# Side-chain swaps in a minibinder against a Myxococcus YncE family protein

The target was a YncE family protein from Myxococcus.

Target sequence: MDPRFSARGPGMSAVGPAGIALAPDGSTLVINTFGPGRLFVIRPGTRGQGPSVREVSLPRRLENPDGMRFAPDGRLLLVEGATRSGDGRLVRIDVLGKSRGAKVLEVLASGMESPVNLTVSDEGTVWVTEARLRDRILRGPEAALPQVFWVASLPLPR

Starting binder: GDDDEIEKRKDRDSDDENVRYTRVSKDEFIKIIEKLIEEAKEEFDDGDFFDDFFKIADYVDFNVFLVIELLM

Modelled complex:
Amino acid sequence: MDPRFSARGPGMSAVGPAGIALAPDGSTLVINTFGPGRLFVIRPGTRGQGPSVREVSLPRRLENPDGMRFAPDGRLLLVEGATRSGDGRLVRIDVLGKSRGAKVLEVLASGMESPVNLTVSDEGTVWVTEARLRDRILRGPEAALPQVFWVASLPLPR
Amino acid sequence: GDDDEIEKRKDRDSDDENVRYTRVSKDEFIKIIEKLIEEAKEEFDDGDFFDDFFKIADYVDFNVFLVIELLM
């Protein structure tokens, strides 16, 4: 594994990579690391060369990025689990766009309880699974397990 | 549509939000997570390009490991 993808954090978070998405071109990948929260674009190599890896420049470190999906318009959606702050977020990023400098992080929803994954319909509705993991991650097995969970949904803004 | 699947339980200000919440049981939630992961694995069946670089299965399995291990 490329050392740029290694995670650092509590013992159970020794697994670095958390999310992956395939771009609409069918060959470009975006991956993240759960902690510290980084984002990378991976493109297939040309003849005689391996894949290229480019870290996405962001205006802040992501807080525990997890599930990711491309929206129908080609922009990336991801969730931030936000273990330390507790303020989970759904974020949209034009990661493949031509803009120079740090990409804009558009927060579409906040205050989510450990969002871990998402999907997006062809009609542009986003569904987010909130796993409510913060107490268990921070306090360990003594934390009470939730018996009820949330699936959040919202229309994607233009 | 079918609005009995949507329940607002958050105490946050929601008068300007288009976010709707559906309450699910733990068992239903785990099934949803497993379905999302299975669909993602199907997208990445061609691993030759990336098998030597990293294992795509490790990324897809992270959500199963994290959620199932911590909730089960």

All structures were predicted, and every verdict on binding came from scoring their interfaces, not from measurement.

## E7F + K26V

The first candidate changed binder Glu7, which grazed target Trp150 from helix 1, and Lys26 in helix 2, which lay against target Phe149 and shared a backbone hydrogen bond with Gln147. It scored far below the starting design, which remained the baseline. The model could not place it reliably, so no contacts explained the result.

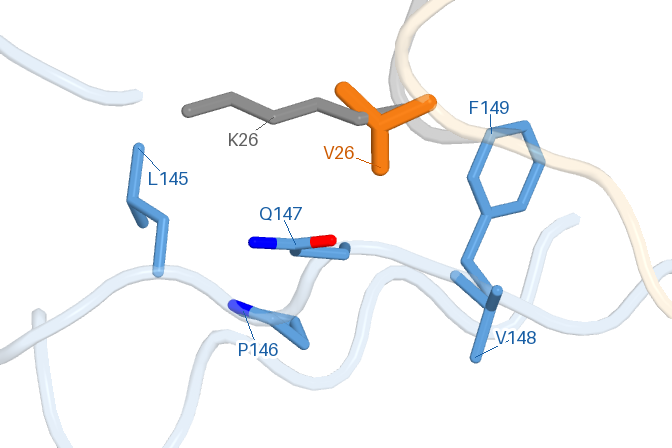
K26V near target Gln147 and Phe149, with the old side chain gray, the new one orange and target residues blue. Dashes in these pictures mark polar contacts in a single prediction; the text follows the consensus of the predictions, so the two can differ.

## F29Y

Binder Phe29, in helix 2, rested on target Thr129, Glu130, Ala131 and Phe149. Adding a hydroxyl was computed to be unfavorable. Tyr29 kept those contacts and hydrogen-bonded to the backbones of Glu130 and Ala131, but binder Leu70 lost its bond to target Arg136. The new bonds may not have repaid the cost of stripping water from the hydroxyl.

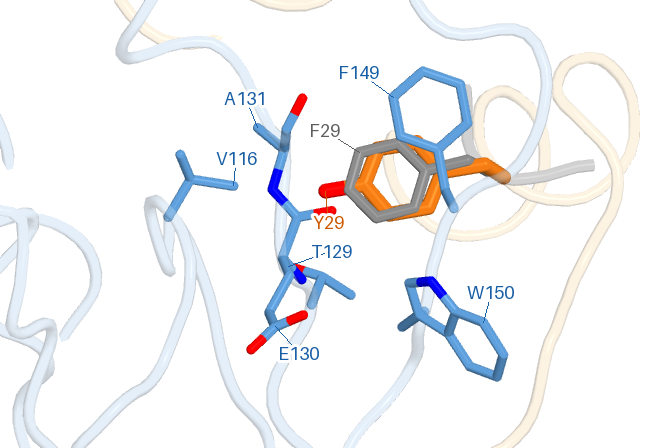
F29Y beside target Thr129, Glu130, Ala131 and Phe149.

## R20M + F62N

Arg20, in the binder's strand, paired through its backbone with target Ser153, while Phe62 in helix 3 covered target Val15, Ala18 and Phe34. The candidate was inferior by the score. Met20 preserved the pairing, but Asn62 made no lasting contact. Losing the ring seemed the likelier cause, although the swaps were not separated.

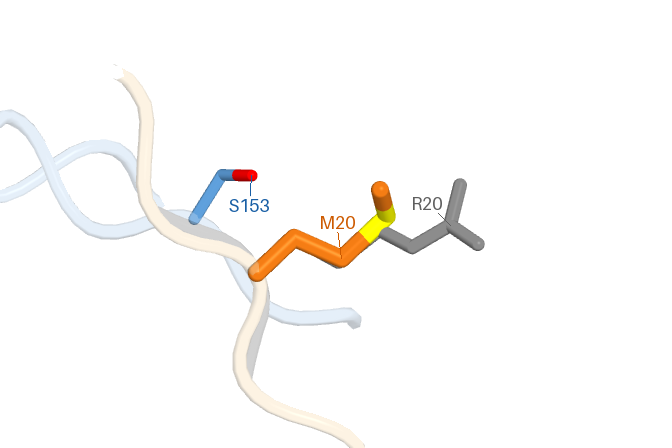
R20M next to target Ser153.

## N18S + V24A

Binder loop residue Asn18 touched target Pro155, and Val24 in the strand contacted target Phe149 and Val151. Shortening both made binding less likely, by the model. Ser18 still reached Pro155, whereas Ala24 kept only a backbone bond to Phe149. Either swap could have been responsible.

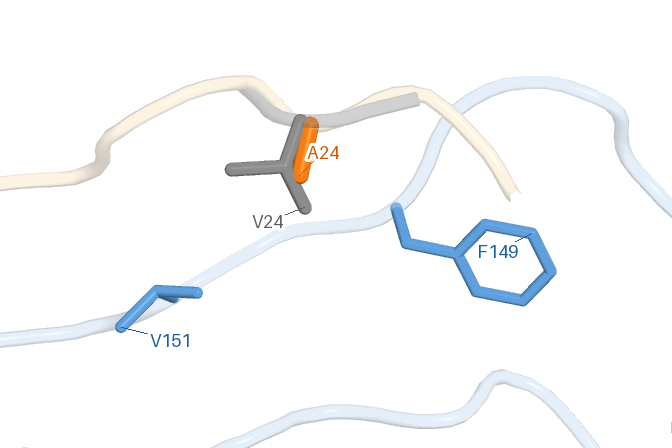
V24A beside target Phe149 and Val151.

## Y21K + Y59A

Two binder tyrosines were replaced: Tyr21 in the strand, against target Trp150 and Ala152, and Tyr59 in helix 3, against target Pro17 and Ile20. This candidate scored below the baseline. Lys21 kept its neighbors and added a salt bridge to target Glu130, but Ala59 touched only target Met1 and the binder shifted. An added charge pair perhaps could not offset a missing ring.

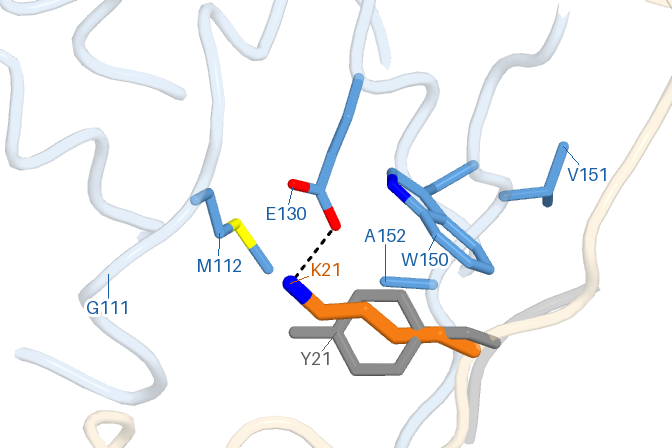
Y21K among target Glu130, Trp150 and Ala152.

## F44T + Y59P

Binder Phe44, in helix 2, covered target Ile20, Ala21, Leu22 and Leu29, and binder Tyr59 met target Pro17 and Ile20. Replacing both was computed to be unfavorable. The binder moved, Thr44 retained only Ile20, and Pro59 had no stable partner. Lost hydrophobic burial probably contributed, and proline may also have disturbed helix 3.

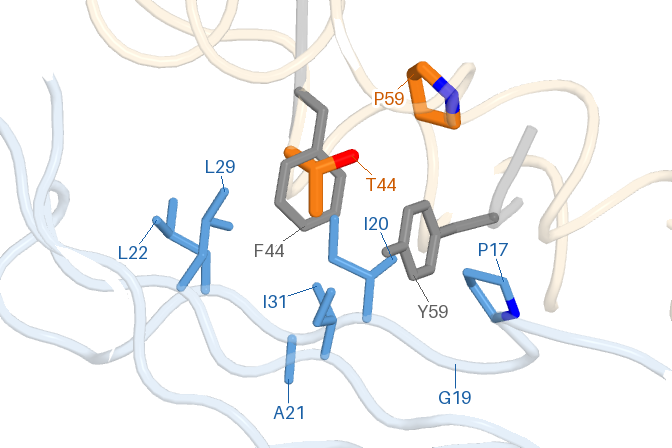
F44T + Y59P with target Pro17, Ile20, Leu22 and Leu29.

## I32E + L71I

Binder Ile32, in helix 2, lightly brushed target Thr129 and Val151, while Leu71 in helix 3 met target Leu133 and Phe149. By the model, the candidate was far less likely to bind. No dependable arrangement emerged, leaving the cause open. Glutamate might have put a charge in a hydrophobic setting, and branched isoleucine suits helices less well than leucine.

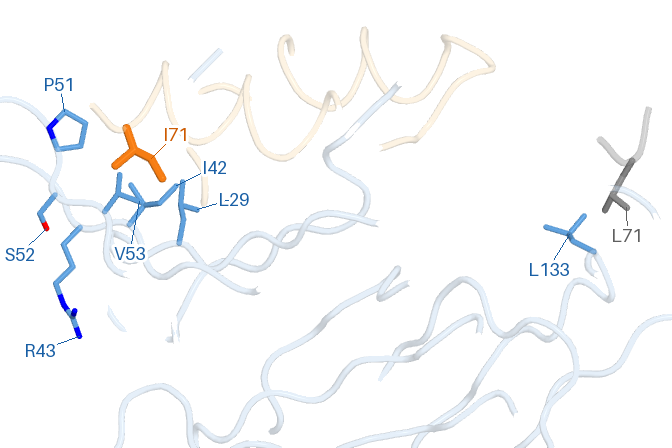
L71I, with the candidate laid onto the baseline's pose, shown with target Leu29, Ile42 and Leu133.

## F53V

Phe53, in a binder loop, sat among target Phe5, Ile42, Pro51 and Val53. The valine candidate was superior by the score and became the baseline. Binder Val53 kept all these partners and added a backbone hydrogen bond with target Asp2. Elsewhere, binder Lys55 reached target Met1, and binder Leu66 reached target Phe34. A smaller hydrophobic side chain may have let the loop settle closer.

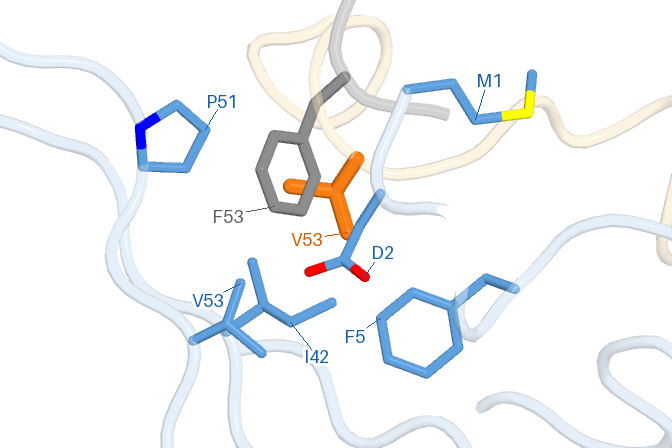
F53V among target Asp2, Phe5, Ile42, Pro51 and Val53.

## F29M + V53K

On the new baseline, binder Phe29 lay on target Thr129, Glu130, Ala131 and Phe149, and binder Val53 occupied the hydrophobic patch around target Phe5 and Ile42. The double swap was inferior by the score. Met29 held only Thr129 and Phe149, Lys53 merely grazed target Met1, and binder Phe54 changed partners. A charge probably suited the patch poorly, though the lost ring may also have mattered.

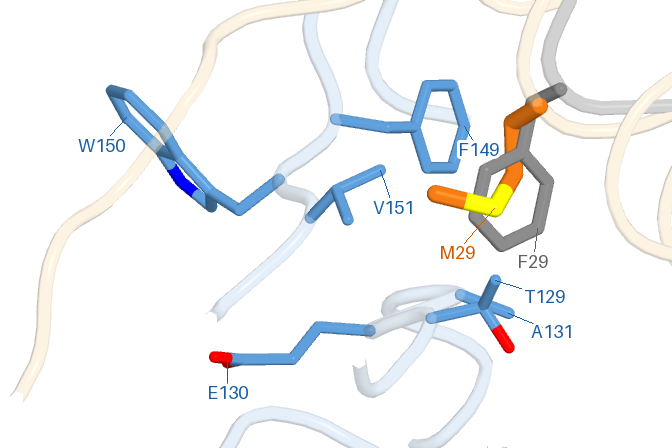
F29M near target Thr129, Glu130, Ala131 and Phe149.

## F62K

Binder Phe62 spanned target Val15, Gly16, Ala18 and Phe34. With lysine there, the candidate scored far below the baseline. Lys62 found no lasting contact, the binder shifted, and its Val53 left target Phe5 and Ile42. The ring therefore appeared to anchor both helix 3 and the preceding loop.

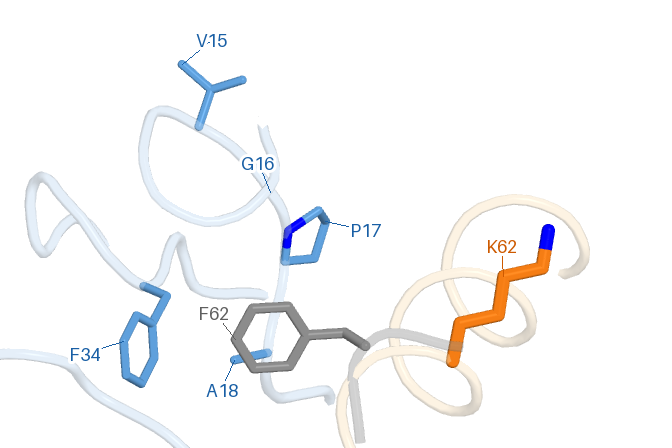
F62K beside target Val15, Gly16, Ala18 and Phe34.

## K26F + E39I

In binder helix 2, Lys26 leaned on target Phe149, while Glu39 had no consistent partner. Making both hydrophobic was computed to be strongly unfavorable. Phe26 kept Phe149 and made a backbone bond with target Gln147, and Ile39 remained unengaged. Binder Val53 lost much of its patch, which the local contacts did not explain.

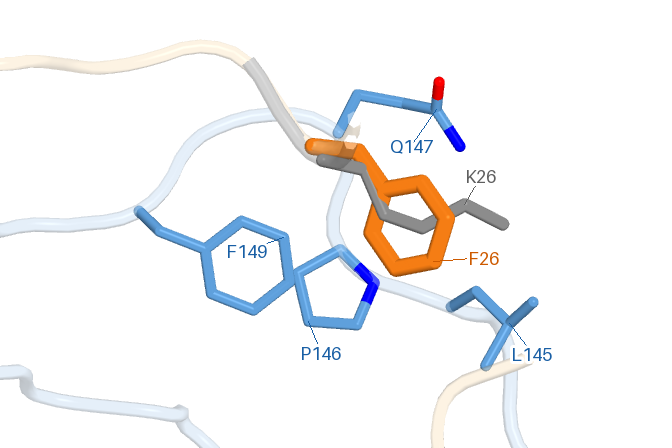
K26F near target Gln147 and Phe149.

## K26R + F54K

Binder Lys26, against target Phe149, was changed along with loop residue Phe54, which nestled against target Ile20, Leu29 and Ile31. The result was far inferior by the score. Arg26 added contacts with target Leu145 and Gln147, but Lys54 disengaged, and binder Phe50 and Val53 lost partners. Charging the hydrophobic loop was the more plausible cause.

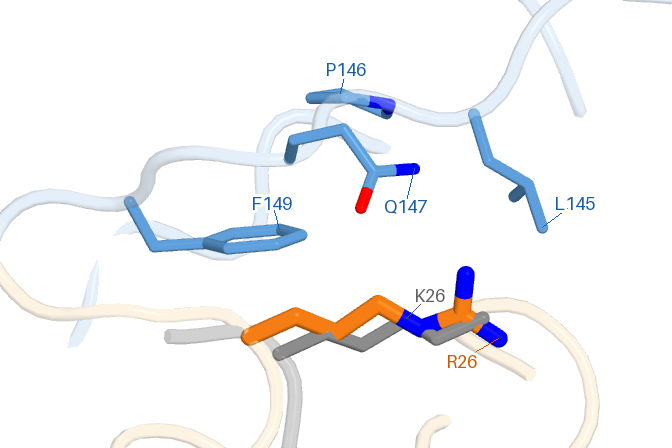
K26R alongside target Leu145, Gln147 and Phe149.

## F54I

Here binder Phe54 alone was swapped, offering target Ile20, Leu29 and Ile31 another hydrophobic side chain. Binding became far less likely, by the model. Ile54 held no stable contact, the binder moved, and its Val53 again left target Phe5 and Ile42. Position 54 apparently needed the ring's size or shape as well as hydrophobicity.

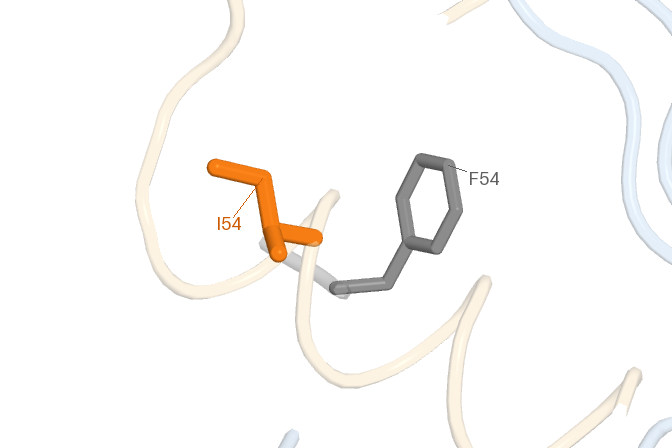
F54I, with the baseline binder laid onto the new pose and no target residue near enough to draw.

## Y59K

In this baseline, binder Tyr59 lay over target Ala18, Gly19 and Ile20. Lysine scored far below it. Lys59 only skimmed target Pro17, and the binder shifted, rearranging its loop contacts. Together with the alanine and proline candidates, this suggested that a broad ring helped hold the binder in place.

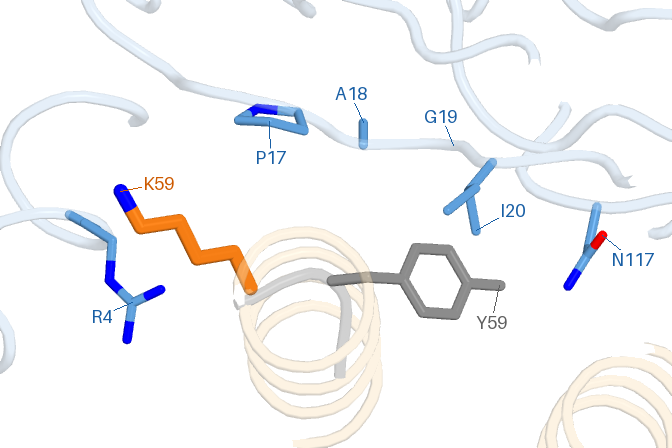
Y59K near target Pro17, Ala18, Gly19 and Ile20.

## D16N

Asp16, in a binder loop, had no regular contact with the target. The asparagine candidate scored about level with the baseline and was not carried forward. Asn16 touched target Ala109, but neither that contact nor the lost charge seemed to matter much.

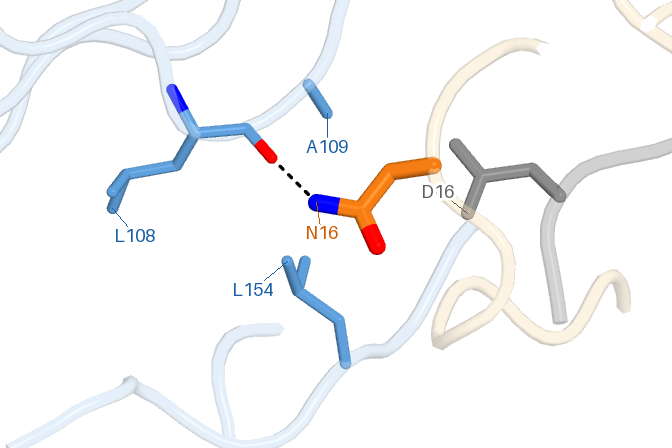
D16N near target Leu108, Ala109 and Leu154.

## V24A + A40T

Binder Val24 contacted target Phe149 and Val151, whereas Ala40 in helix 2 had no steady partner. This candidate scored above the baseline and replaced it. Thr40 met target Ile20 and hydrogen-bonded to target Arg69, a setting suited to its methyl and hydroxyl groups. Ala24 kept its backbone bond to Phe149, and binder Phe29 now reached Val151. Since V24A had earlier been part of an unfavorable pair, threonine was a plausible source of the gain, but neither swap was tested alone.

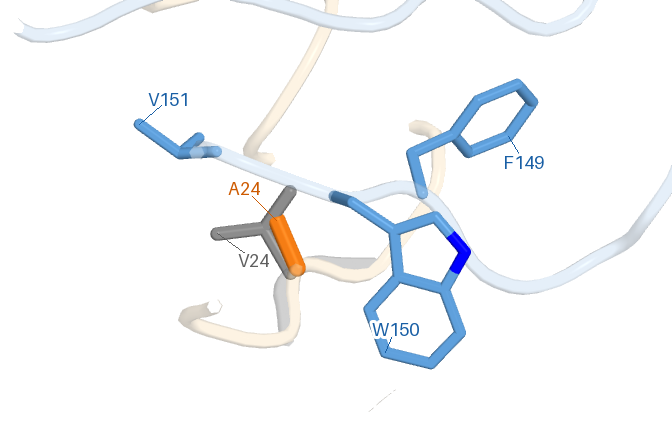
V24A with target Phe149, Trp150 and Val151.

## R20I + E39Q

Binder Arg20 paired with the backbone of target Ser153, and binder Glu39 just brushed target Arg69. Swapping both was computed to be unfavorable. Binder Ile20 kept the pairing, and Gln39 pressed against Arg69 and hydrogen-bonded to target Thr119. However, binder Phe49 lost target Ile42, Arg43 and Pro44, which may have outweighed those gains.

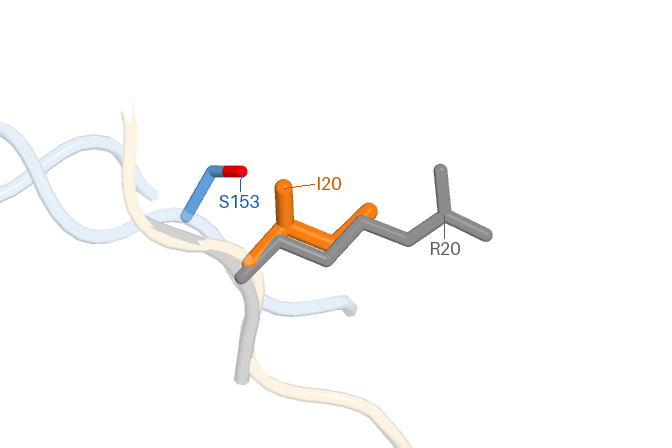
R20I beside target Ser153.

## F53V + V24A + A40T

The best design carried these three swaps and scored far above the start, with a confidently predicted interface.

Final binder: GDDDEIEKRKDRDSDDENVRYTRASKDEFIKIIEKLIEETKEEFDDGDFFDDVFKIADYVDFNVFLVIELLM

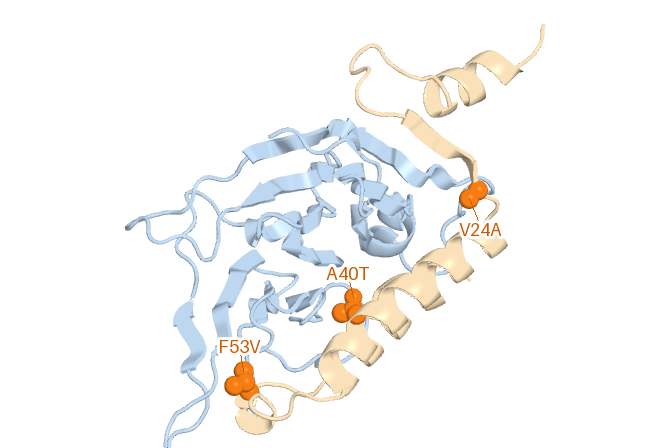
The final complex, with the target pale blue, the binder pale orange and side chains differing from the start as orange spheres.

The predictions favored a binder whose strand paired, through the backbones of positions 20, 22 and 24, with target Ser153, Val151 and Phe149. They also favored aromatic rings at binder positions 54, 59 and 62, over the target surface around Ala18, Ile20, Leu29 and Phe34. A single swap at each was computed to be very costly. Binder Phe44 probably served similarly, though it was changed only in a pair.

Elsewhere on the binder, the model preferred compact, hydrophobic valine at 53, phenylalanine over tyrosine at 29, and threonine at 40 together with alanine at 24. It disfavored candidates with lysine at 53, 54, 59 or 62, and new hydrogen bonds or salt bridges did not rescue those that gave up contacts in the hydrophobic loop.